Q: The target is the phosphotyrosine protein phosphatase from Archaea, and the binder is a nanobody. Every structure and every binding outcome discussed here is computed, not measured.
Target sequence: MKLLFVCTANSDRSPTAEEVFKDKHETKSAGIFERSNTVLTRALIKWADKIFCMQEVHKEVALEIEPNAVDKIIVLGIEDIYSRGDPILIKELKKKVGKYLDLE
Starting binder sequence: DVQLVESGGGVVQPGGSLRLSCVASGYTSSIVIIGWYRQAPGKEREKVAHIVLGTLLIYADSAKGRFTISRDESKNTVYLQMNSLRPEDTAAYYCRALSARTDRAYWGQGTLVTVSS

The predicted pose of the binder on its target:
């Protein structure tokens, strides 16, 4: 599957998720700040089969860009309190994302 | 965290023009969506025009071709230029900003636009 992970700055949460799931899936990450390494675009939204947003703000931005994406967005509820690669963040990502990837 | 102050509303005749202003202050670097909603008497609040990620301009169908959203970054101000106004544009107009810092929306007080002959 093609998985897109969205957080605010594209520094910690979304790049960690991109790395965690890249072995079994085609993964990308993006941020919603202008200074992000990869800023969220309509092309990225359309490329994805599923979009995992860390918080509600990321979903709202994605839907303003592409309203038709509503059915493929999941909000994980993962706060901006983790450094990149944090083992606790990785565990949370596997738990919350994994249940949407089962049977696919 | 973010404060928004609207101005520029008033009474105009059909076919007239108004320019609304929204001045943002506080943690404005955290704003990822800013724009305009309106609420007519007895109706639900509706989107009018938004700036997304500083560059993408989104218009409601009712606004396309008549309204223009723009911003002046040096003044932290967002404008709504409203042309060819109709009586159905009569509403309170609100500025809304979405903060990525707080995961919350902030609203201005509103400015009233009345279009009547």
């Amino acid at each position: 599957m093609k998985l897109l992970f969205v957080c605010t700055a594209n520094s910690d949460r979304s790049p960690t998720a991109e790395e965690v799931f890249k072995d079994k899936h085609e993964t990308k990450s993006a941020g919603i700040f202008e200074r992000s390494n990869t800023v969220l675009t309509r092309a990225l939204i359309k490329w994805a089969d599923k979009i995992f947003c860390m918080q509600e703000v990321h979903k709202e931005v994605a839907l303003e860009i592409e309203p038709n994406a509503v059915d493929k967005i999941i909000v994980l509820g993962i706060e901006d309190i983790y450094s990149r690669g944090d083992p606790i963040l990785i565990k949370e990502l596997k738990k919350k994302v994994g249940k949407y990837l089962d049977l696919e | 965290d973010v404060q928004l102050v609207e101005s520029g509303g008033g009474v105009v005749q059909p076919g007239g023009s108004l320019r609304l202003s929204c001045v943002a202050s506080g943690y404005t670097s955290s704003i990822v969506i800013i724009g305009w909603y309106r609420q007519a008497p007895g109706k639900e609040r509706e989107k009018v025009a938004h700036i997304v990620l500083g560059t993408l301009l989104i218009y409601a169908d009712s606004a396309k071709g008549r309204f223009t959203i723009s911003r002046d970054e040096s003044k932290n101000t967002v404008y709504l230029q409203m042309n060819s106004l109709r009586p159905e544009d009569t509403a309170a107009y609100y500025c809304r900003a979405l903060s990525a810092r707080t995961d919350r929306a902030y609203w201005g007080q509103g400015t009233l636009v009345t279009v009547s002959s």
The first step is V32N + L56R + I58L, with V32 in CDR1 and the other two in CDR2. Is binding predicted to be better after these changes, or not?

A: Not. It is predicted to be far worse, so the start remains the baseline. There, the binder's V32 packs against I32, F33 and V61 of the target, L56 covers the target's I65, and I58 only grazes E64. With all three changes the model finds no credible placement, so there are no new contacts to read. Polar N32 and charged R56 probably suit those greasy surfaces poorly, but the step cannot say which change does the harm.

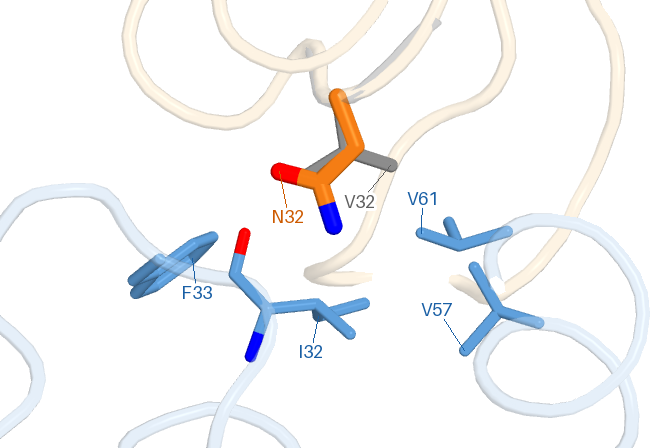
V32N in close-up, laid onto the earlier design's pose, with the old side chain in gray, the new one in orange and the target's I32, F33, V57 and V61 in blue. The close-ups each come from a single predicted structure, whose polar contacts are dashed; the text counts only contacts that most of the models share.

Q: The next step is S99P, a single change in CDR3. Rank it against the baseline: which is predicted to bind the target more strongly?

A: Neither; the two look equivalent in the prediction, and the baseline stays as it was. S99 makes only slight contact with the target's V57, and so does P99. The differences lie elsewhere. The binder's R101 gains a salt bridge with the target's D80, while V32 loses its packing on F33, and D103 loses both its packing on V57 and its hydrogen bond to that residue's backbone. Perhaps the new charge pair offsets those losses.

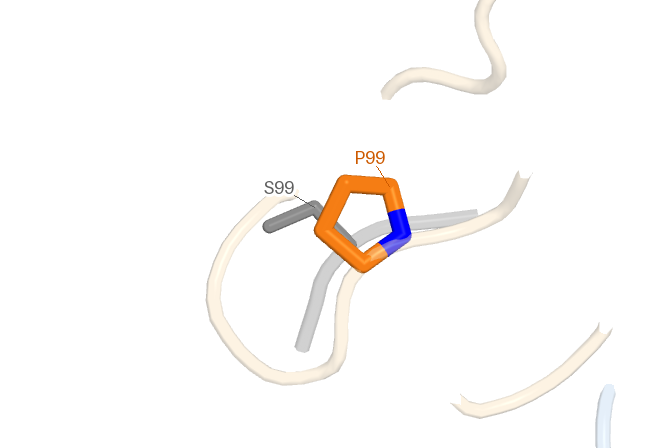
S99P in close-up, with no target residue close enough to be drawn.

Q: Now D103H, also in CDR3. Is the variant likely to gain or lose affinity for the target?

A: It is predicted to gain affinity, and D103H joins the baseline. Before the change, D103 packs on the target's V57 and hydrogen-bonds to its backbone. H103 gives up that hydrogen bond but packs on both Q55 and V57. Its ring offers more surface than the short aspartate, which may be why the exchange pays. Elsewhere, the binder's R71, in the framework, picks up a salt bridge with the target's E34, and I33 loses its packing on E60.

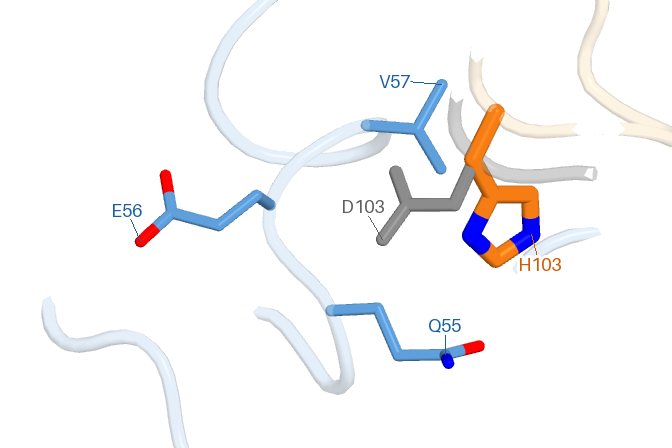
D103H in close-up, with the target's Q55, E56 and V57.

Q: The following step pairs two CDR3 changes, R96L + H103I. Is predicted binding increased, decreased or unchanged?

A: Decreased, and by a large margin in the prediction; the baseline keeps R96 and H103. In it, R96 forms a salt bridge with the target's E60, and H103 packs on Q55 and V57. The double variant has no placement the model trusts, so its contacts are unknown. Leucine has no charge with which to answer E60, which probably hurts, though the loss of the histidine ring could matter as much. The two changes are not separated here.

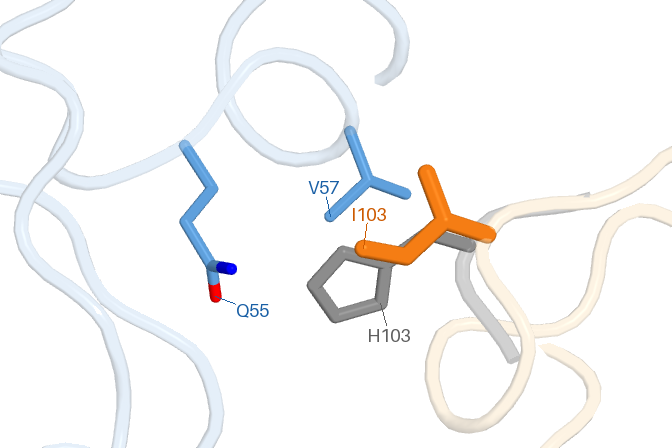
H103I in close-up, with the target's Q55 and V57.

Q: Back in CDR1, the step is V32Y alone. Is binding predicted to be better after it, or not?

A: Not. The prediction is much worse, and V32 stays in the baseline. V32 is a small, greasy side chain packed on the target's I32 and F33. With tyrosine there, the model no longer settles on a credible pose. Since this is the only change, the fault lies with Y32 itself. A likely reason is size: tyrosine is far bulkier than valine and may not fit the space between the two proteins.

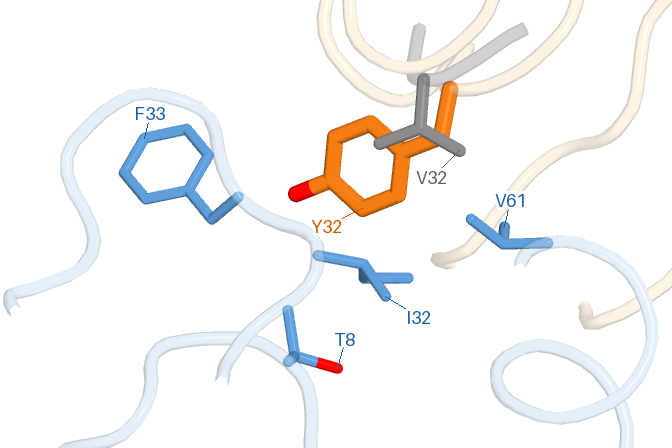
V32Y in close-up, with the target's T8, I32, F33 and V61.

Q: Next comes L53F + R96F, one change in CDR2 and one in CDR3. Rank the variant against the baseline: which is predicted to bind more strongly?

A: The baseline is predicted to bind more strongly, and it carries on unchanged. L53 packs on the target's I32, L40 and V61. F53 keeps all three and adds V39 and I65, so contact at that position actually grows. F96, however, has no steady contact, and the salt bridge from R96 to E60 is gone. The binder's V52 also loses its packing on E64, and L98 its packing on E60. The missing charge pair may outweigh the extra greasy contact, but no variant tests either phenylalanine alone.

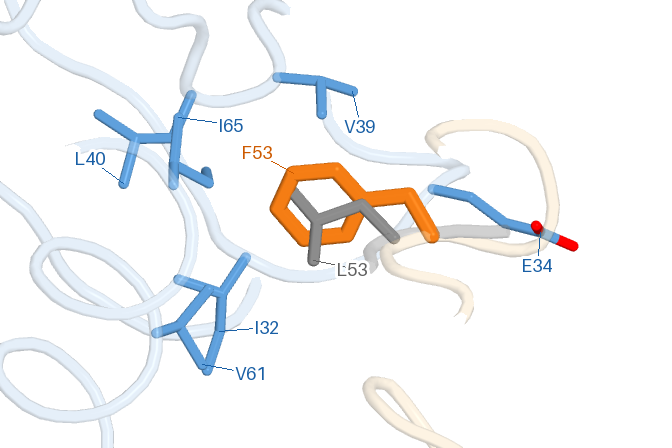
L53F in close-up, with the target's I32, E34, V39, L40, V61 and I65.

Q: Two CDR1 changes follow, S29Y + V32P. Is this variant likely to gain or lose affinity?

A: It is predicted to gain affinity, and both changes enter the baseline. S29 has no steady contact with the target, and Y29 only brushes F33. At position 32, valine packs on the target's I32 and F33, whereas proline packs on I32 and V61. Nearby, the binder's L53 gains V39, and A100 loses F33. These swaps are modest and roughly balanced, so the contacts do not really explain the gain, nor do they show which change brings it.

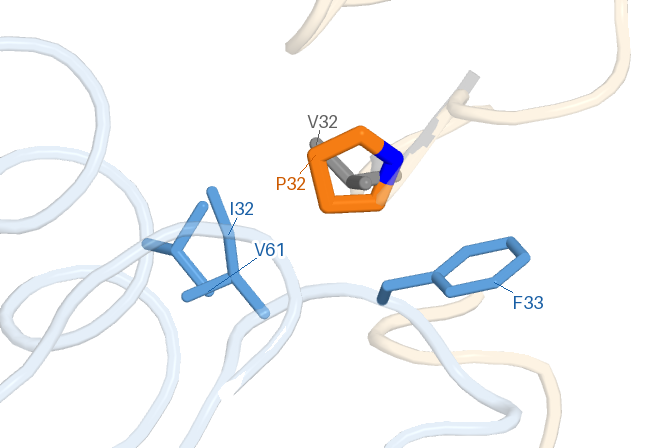
V32P in close-up, with the target's I32, F33 and V61.

Q: Now P32L + H103T, in CDR1 and CDR3. Is predicted binding increased, decreased or unchanged?

A: Decreased, with a large predicted loss, so P32 and H103 remain in the baseline. P32 packs on the target's I32 and V61, while H103 packs on Q55 and V57. The variant has no pose firm enough to show what L32 and T103 would do. Threonine is smaller than histidine and has no ring, so it probably covers less of Q55 and V57. Whether that or the leucine is the main problem stays open.

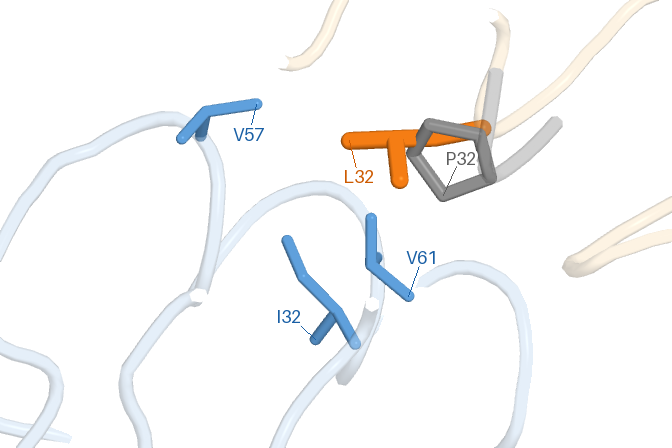
P32L in close-up, with the target's I32, V57 and V61.

Q: The next step is S30I + P32I + L56A, two changes in CDR1 and one in CDR2. Is binding predicted to be better, or not?

A: Not. It is predicted to be far worse, and the baseline stands. This time there is a pose to examine. The binder's I32 still packs on I32 and V61 of the target, just as P32 does. S30 lightly touches T8 and F33, and I30 keeps only the touch on F33. The clearer losses are in CDR2: A56 no longer reaches I65, and G54 drops a hydrogen bond from its backbone to E34. Alanine is probably too small to replace leucine over I65, though the three changes cannot be told apart.

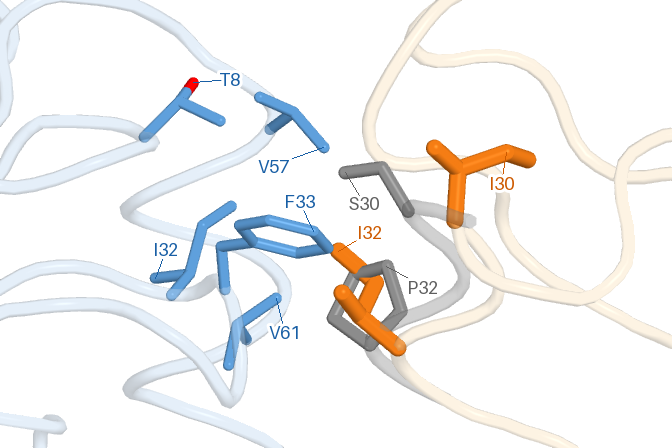
P32I and S30I in close-up, with the target's T8, I32, F33, V57 and V61.

Q: Then V52I + L56A + R96Y, two changes in CDR2 and one in CDR3. Rank the variant against the baseline: which is predicted to bind more strongly?

A: The baseline is again the stronger binder in the prediction, and it is kept. I52 packs on the target's E64 and I65 exactly as V52 does, so no loss shows there. L56 covers I65, but A56 has no steady contact. R96 holds a salt bridge with E60, but Y96 touches nothing steadily, and the neighbouring L98 loses its packing on E60. Tyrosine carries no positive charge to pair with E60, which may account for part of the loss.

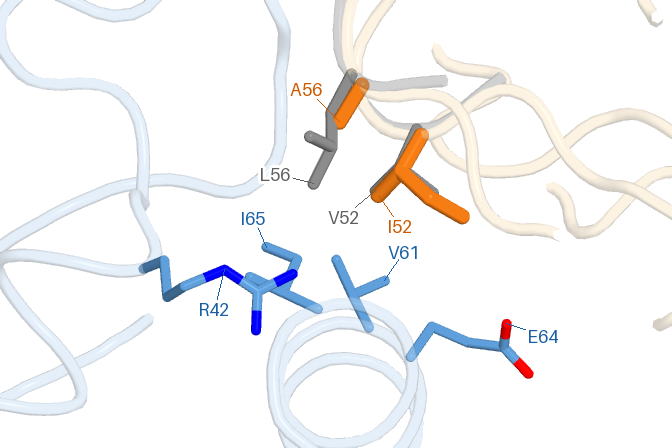
V52I and L56A in close-up, with the target's R42, V61, E64 and I65.

Q: A single CDR1 change comes next, P32W. Is it likely to gain or lose affinity?

A: It is predicted to lose affinity, and heavily; P32 stays in the baseline. Yet W32 makes more contacts of its own than proline does. It packs on the target's T8, I32, V57 and V61, and hydrogen-bonds to the backbone of I32. The binder's K47 also packs on E64. Against that, L53 loses V39 and L40, and the hydrogen bond from the backbone of G54 to E34 disappears. Probably the bulky tryptophan gains its contacts by disturbing its neighbours.

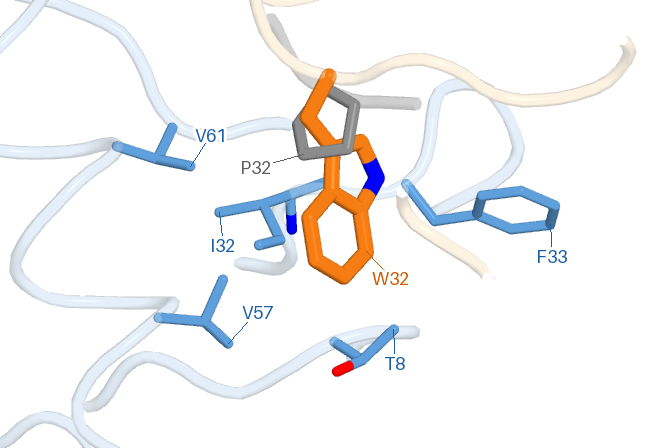
P32W in close-up, with the target's T8, I32, F33, V57 and V61.

Q: The next step is S30L + L98F, in CDR1 and CDR3. Is predicted binding increased, decreased or unchanged?

A: Decreased, according to the prediction, and neither change is kept. Locally both look harmless. S30 merely touches T8 and F33 of the target, while L30 packs on them properly; F98 holds V57 and E60 just as L98 does. The cost appears next door, where the binder's P32 loses its packing on I32 and R96 loses its salt bridge with E60. Added bulk may be shifting those neighbours, but the step does not show which change is responsible.

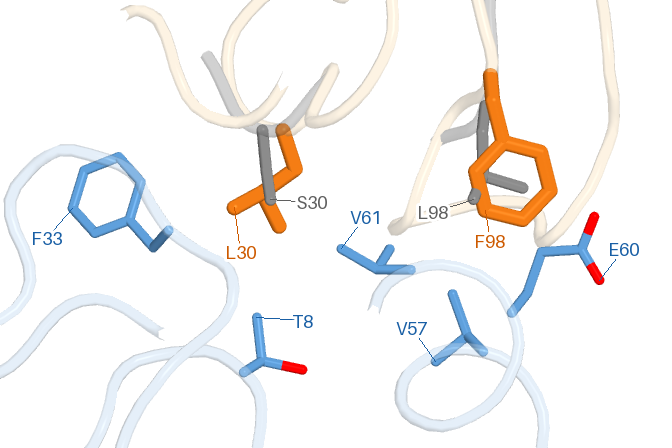
L98F and S30L in close-up, with the target's T8, F33, V57, E60 and V61.

Q: Now two prolines, L56P + A100P, in CDR2 and CDR3. Is binding predicted to be better, or not?

A: Not. It is predicted to be worse, so the baseline holds. L56 packs on the target's I65, and P56 has no steady contact. A100 lightly touches T8, I32 and V57, and P100 keeps only the first two. The binder's Y59 does gain hydrogen bonds to E64, one of them to its backbone. Those polar gains apparently do not make up for an uncovered I65, though A100P may also contribute.

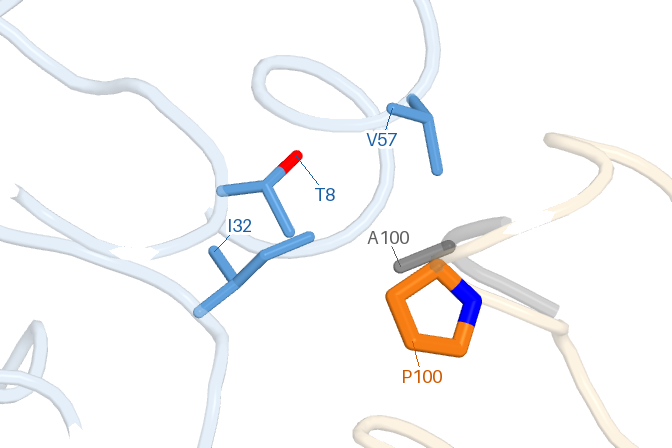
A100P in close-up, with the target's T8, I32 and V57.

Q: Next is L98S, alone in CDR3. Rank it against the baseline: which is predicted to bind more strongly?

A: The baseline, by a wide predicted margin, and L98 stays. Leucine there packs on the target's V57 and E60. With serine the model offers no dependable pose, so the new contacts cannot be described. Nothing else changes, so the loss belongs to this position. Serine is small and polar, and it probably cannot replace the greasy cover that leucine gives V57.

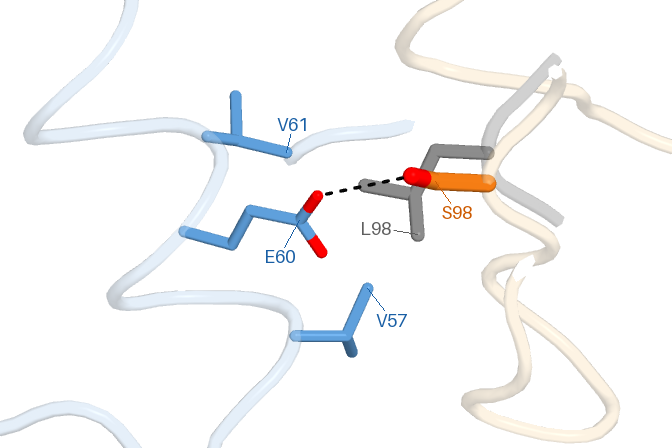
L98S in close-up, with the target's V57, E60 and V61.

Q: Three changes come together now: T28I + L56I + S99G, one in each CDR. Is the variant likely to gain or lose affinity?

A: It is predicted to gain affinity, and all three enter the baseline. Their own contacts barely move. I28 grazes the target's E34 where T28 has nothing steady, I56 still packs on I65, and G99 touches V57 as lightly as S99 does. The larger differences are in CDR1, where the binder's Y27 now packs on F33, and Y29 packs on E34 and forms a backbone-to-backbone hydrogen bond with it. That firmer CDR1 contact may underlie the gain, but no single change can be credited.

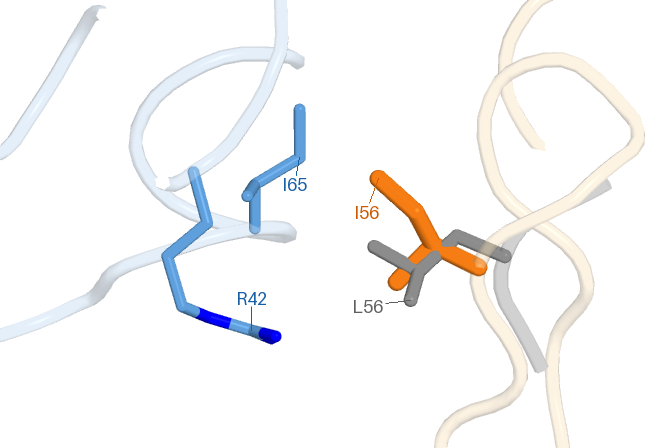
L56I in close-up, with the target's R42 and I65.

Q: The next step is S30D + I58R, in CDR1 and CDR2. Is predicted binding increased, decreased or unchanged?

A: Decreased in the prediction, and the baseline stays. I58 packs on the target's E64. R58 instead hydrogen-bonds to the backbone of E64 and I65, but sits close to R42, which has the same charge. D30 packs on F33, which S30 only touches. The binder's A100 and R101 gain F33 while Y27 and Y29 lose it, and E73 moves away from the like-charged E34. Repulsion between R58 and R42 is a plausible cost, though S30D is not ruled out.

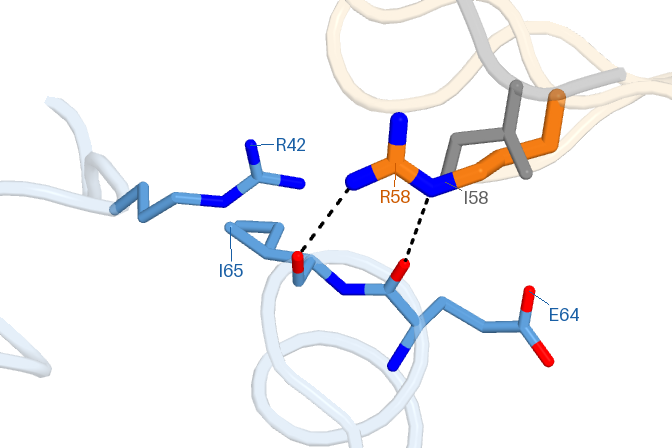
I58R in close-up, with the target's R42, E64 and I65.

Q: And Y29R, alone in CDR1: is binding predicted to be better after it, or not?

A: Not. It is predicted to be worse, and Y29 is retained. Y29 packs on the target's F33, E34 and R35, with a backbone-to-backbone hydrogen bond to E34. R29 packs only on E34 and forms a salt bridge with it. The binder's A100 and R101 gain F33, but Y27 loses F33 and A100 loses I32. A charge pair with E34 looks attractive, yet it probably does not repay the lost aromatic packing.

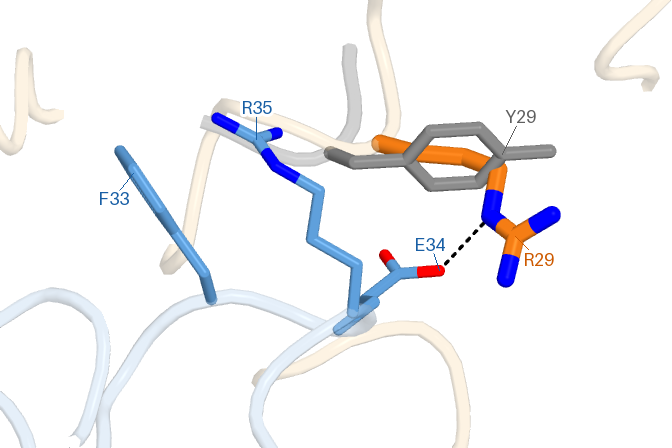
Y29R in close-up, with the target's F33, E34 and R35.

Q: Which design is the overall best, and what does this target want from a binder?

A: The best is the baseline as it now stands, carrying D103H, S29Y + V32P, and T28I + L56I + S99G. It is predicted to bind far better than the start.
Best binder sequence: DVQLVESGGGVVQPGGSLRLSCVASGYIYSIPIIGWYRQAPGKEREKVAHIVLGTILIYADSAKGRFTISRDESKNTVYLQMNSLRPEDTAAYYCRALGARTHRAYWGQGTLVTVSS

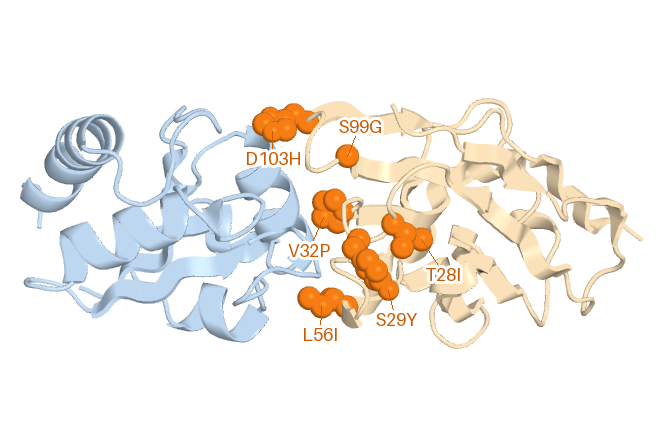
The whole complex, with the target in pale blue, the binder in pale orange and the side chains that differ from the start as orange spheres.

The predictions favor greasy side chains of the right size over the target's hydrophobic patches. L98 belongs over V57 and E60, since serine alone is enough to undo the design. Position 56 wants leucine or isoleucine over I65; alanine and proline lose that contact, though always alongside other changes. L53 covers I32, V39, L40 and V61, and phenylalanine's wider reach brings no visible benefit in the one pairing tried. Position 32 is tight: proline serves best, and tyrosine and tryptophan each fail alone.

The target's acidic residues call for positive charge in particular places. R96 pairs with E60, K47 with E64 and R71 with E34, while H50 hydrogen-bonds to E64. Every design that replaces R96 is predicted to be weaker, although each carries a second change. Charge is no cure-all, however: Y29 outperforms arginine beside E34, and arginine at 58 ends up near R42. The binder's own E73 lies close to E34, an unfavorable pairing that remains untested.

At 103 the predictions favor histidine, packed on Q55 and V57, over aspartate. Position 99 is more forgiving, as proline there changes little. The main things to avoid are bulk at 32, polar replacements at 98, and any swap that leaves E60 or I65 without its partner.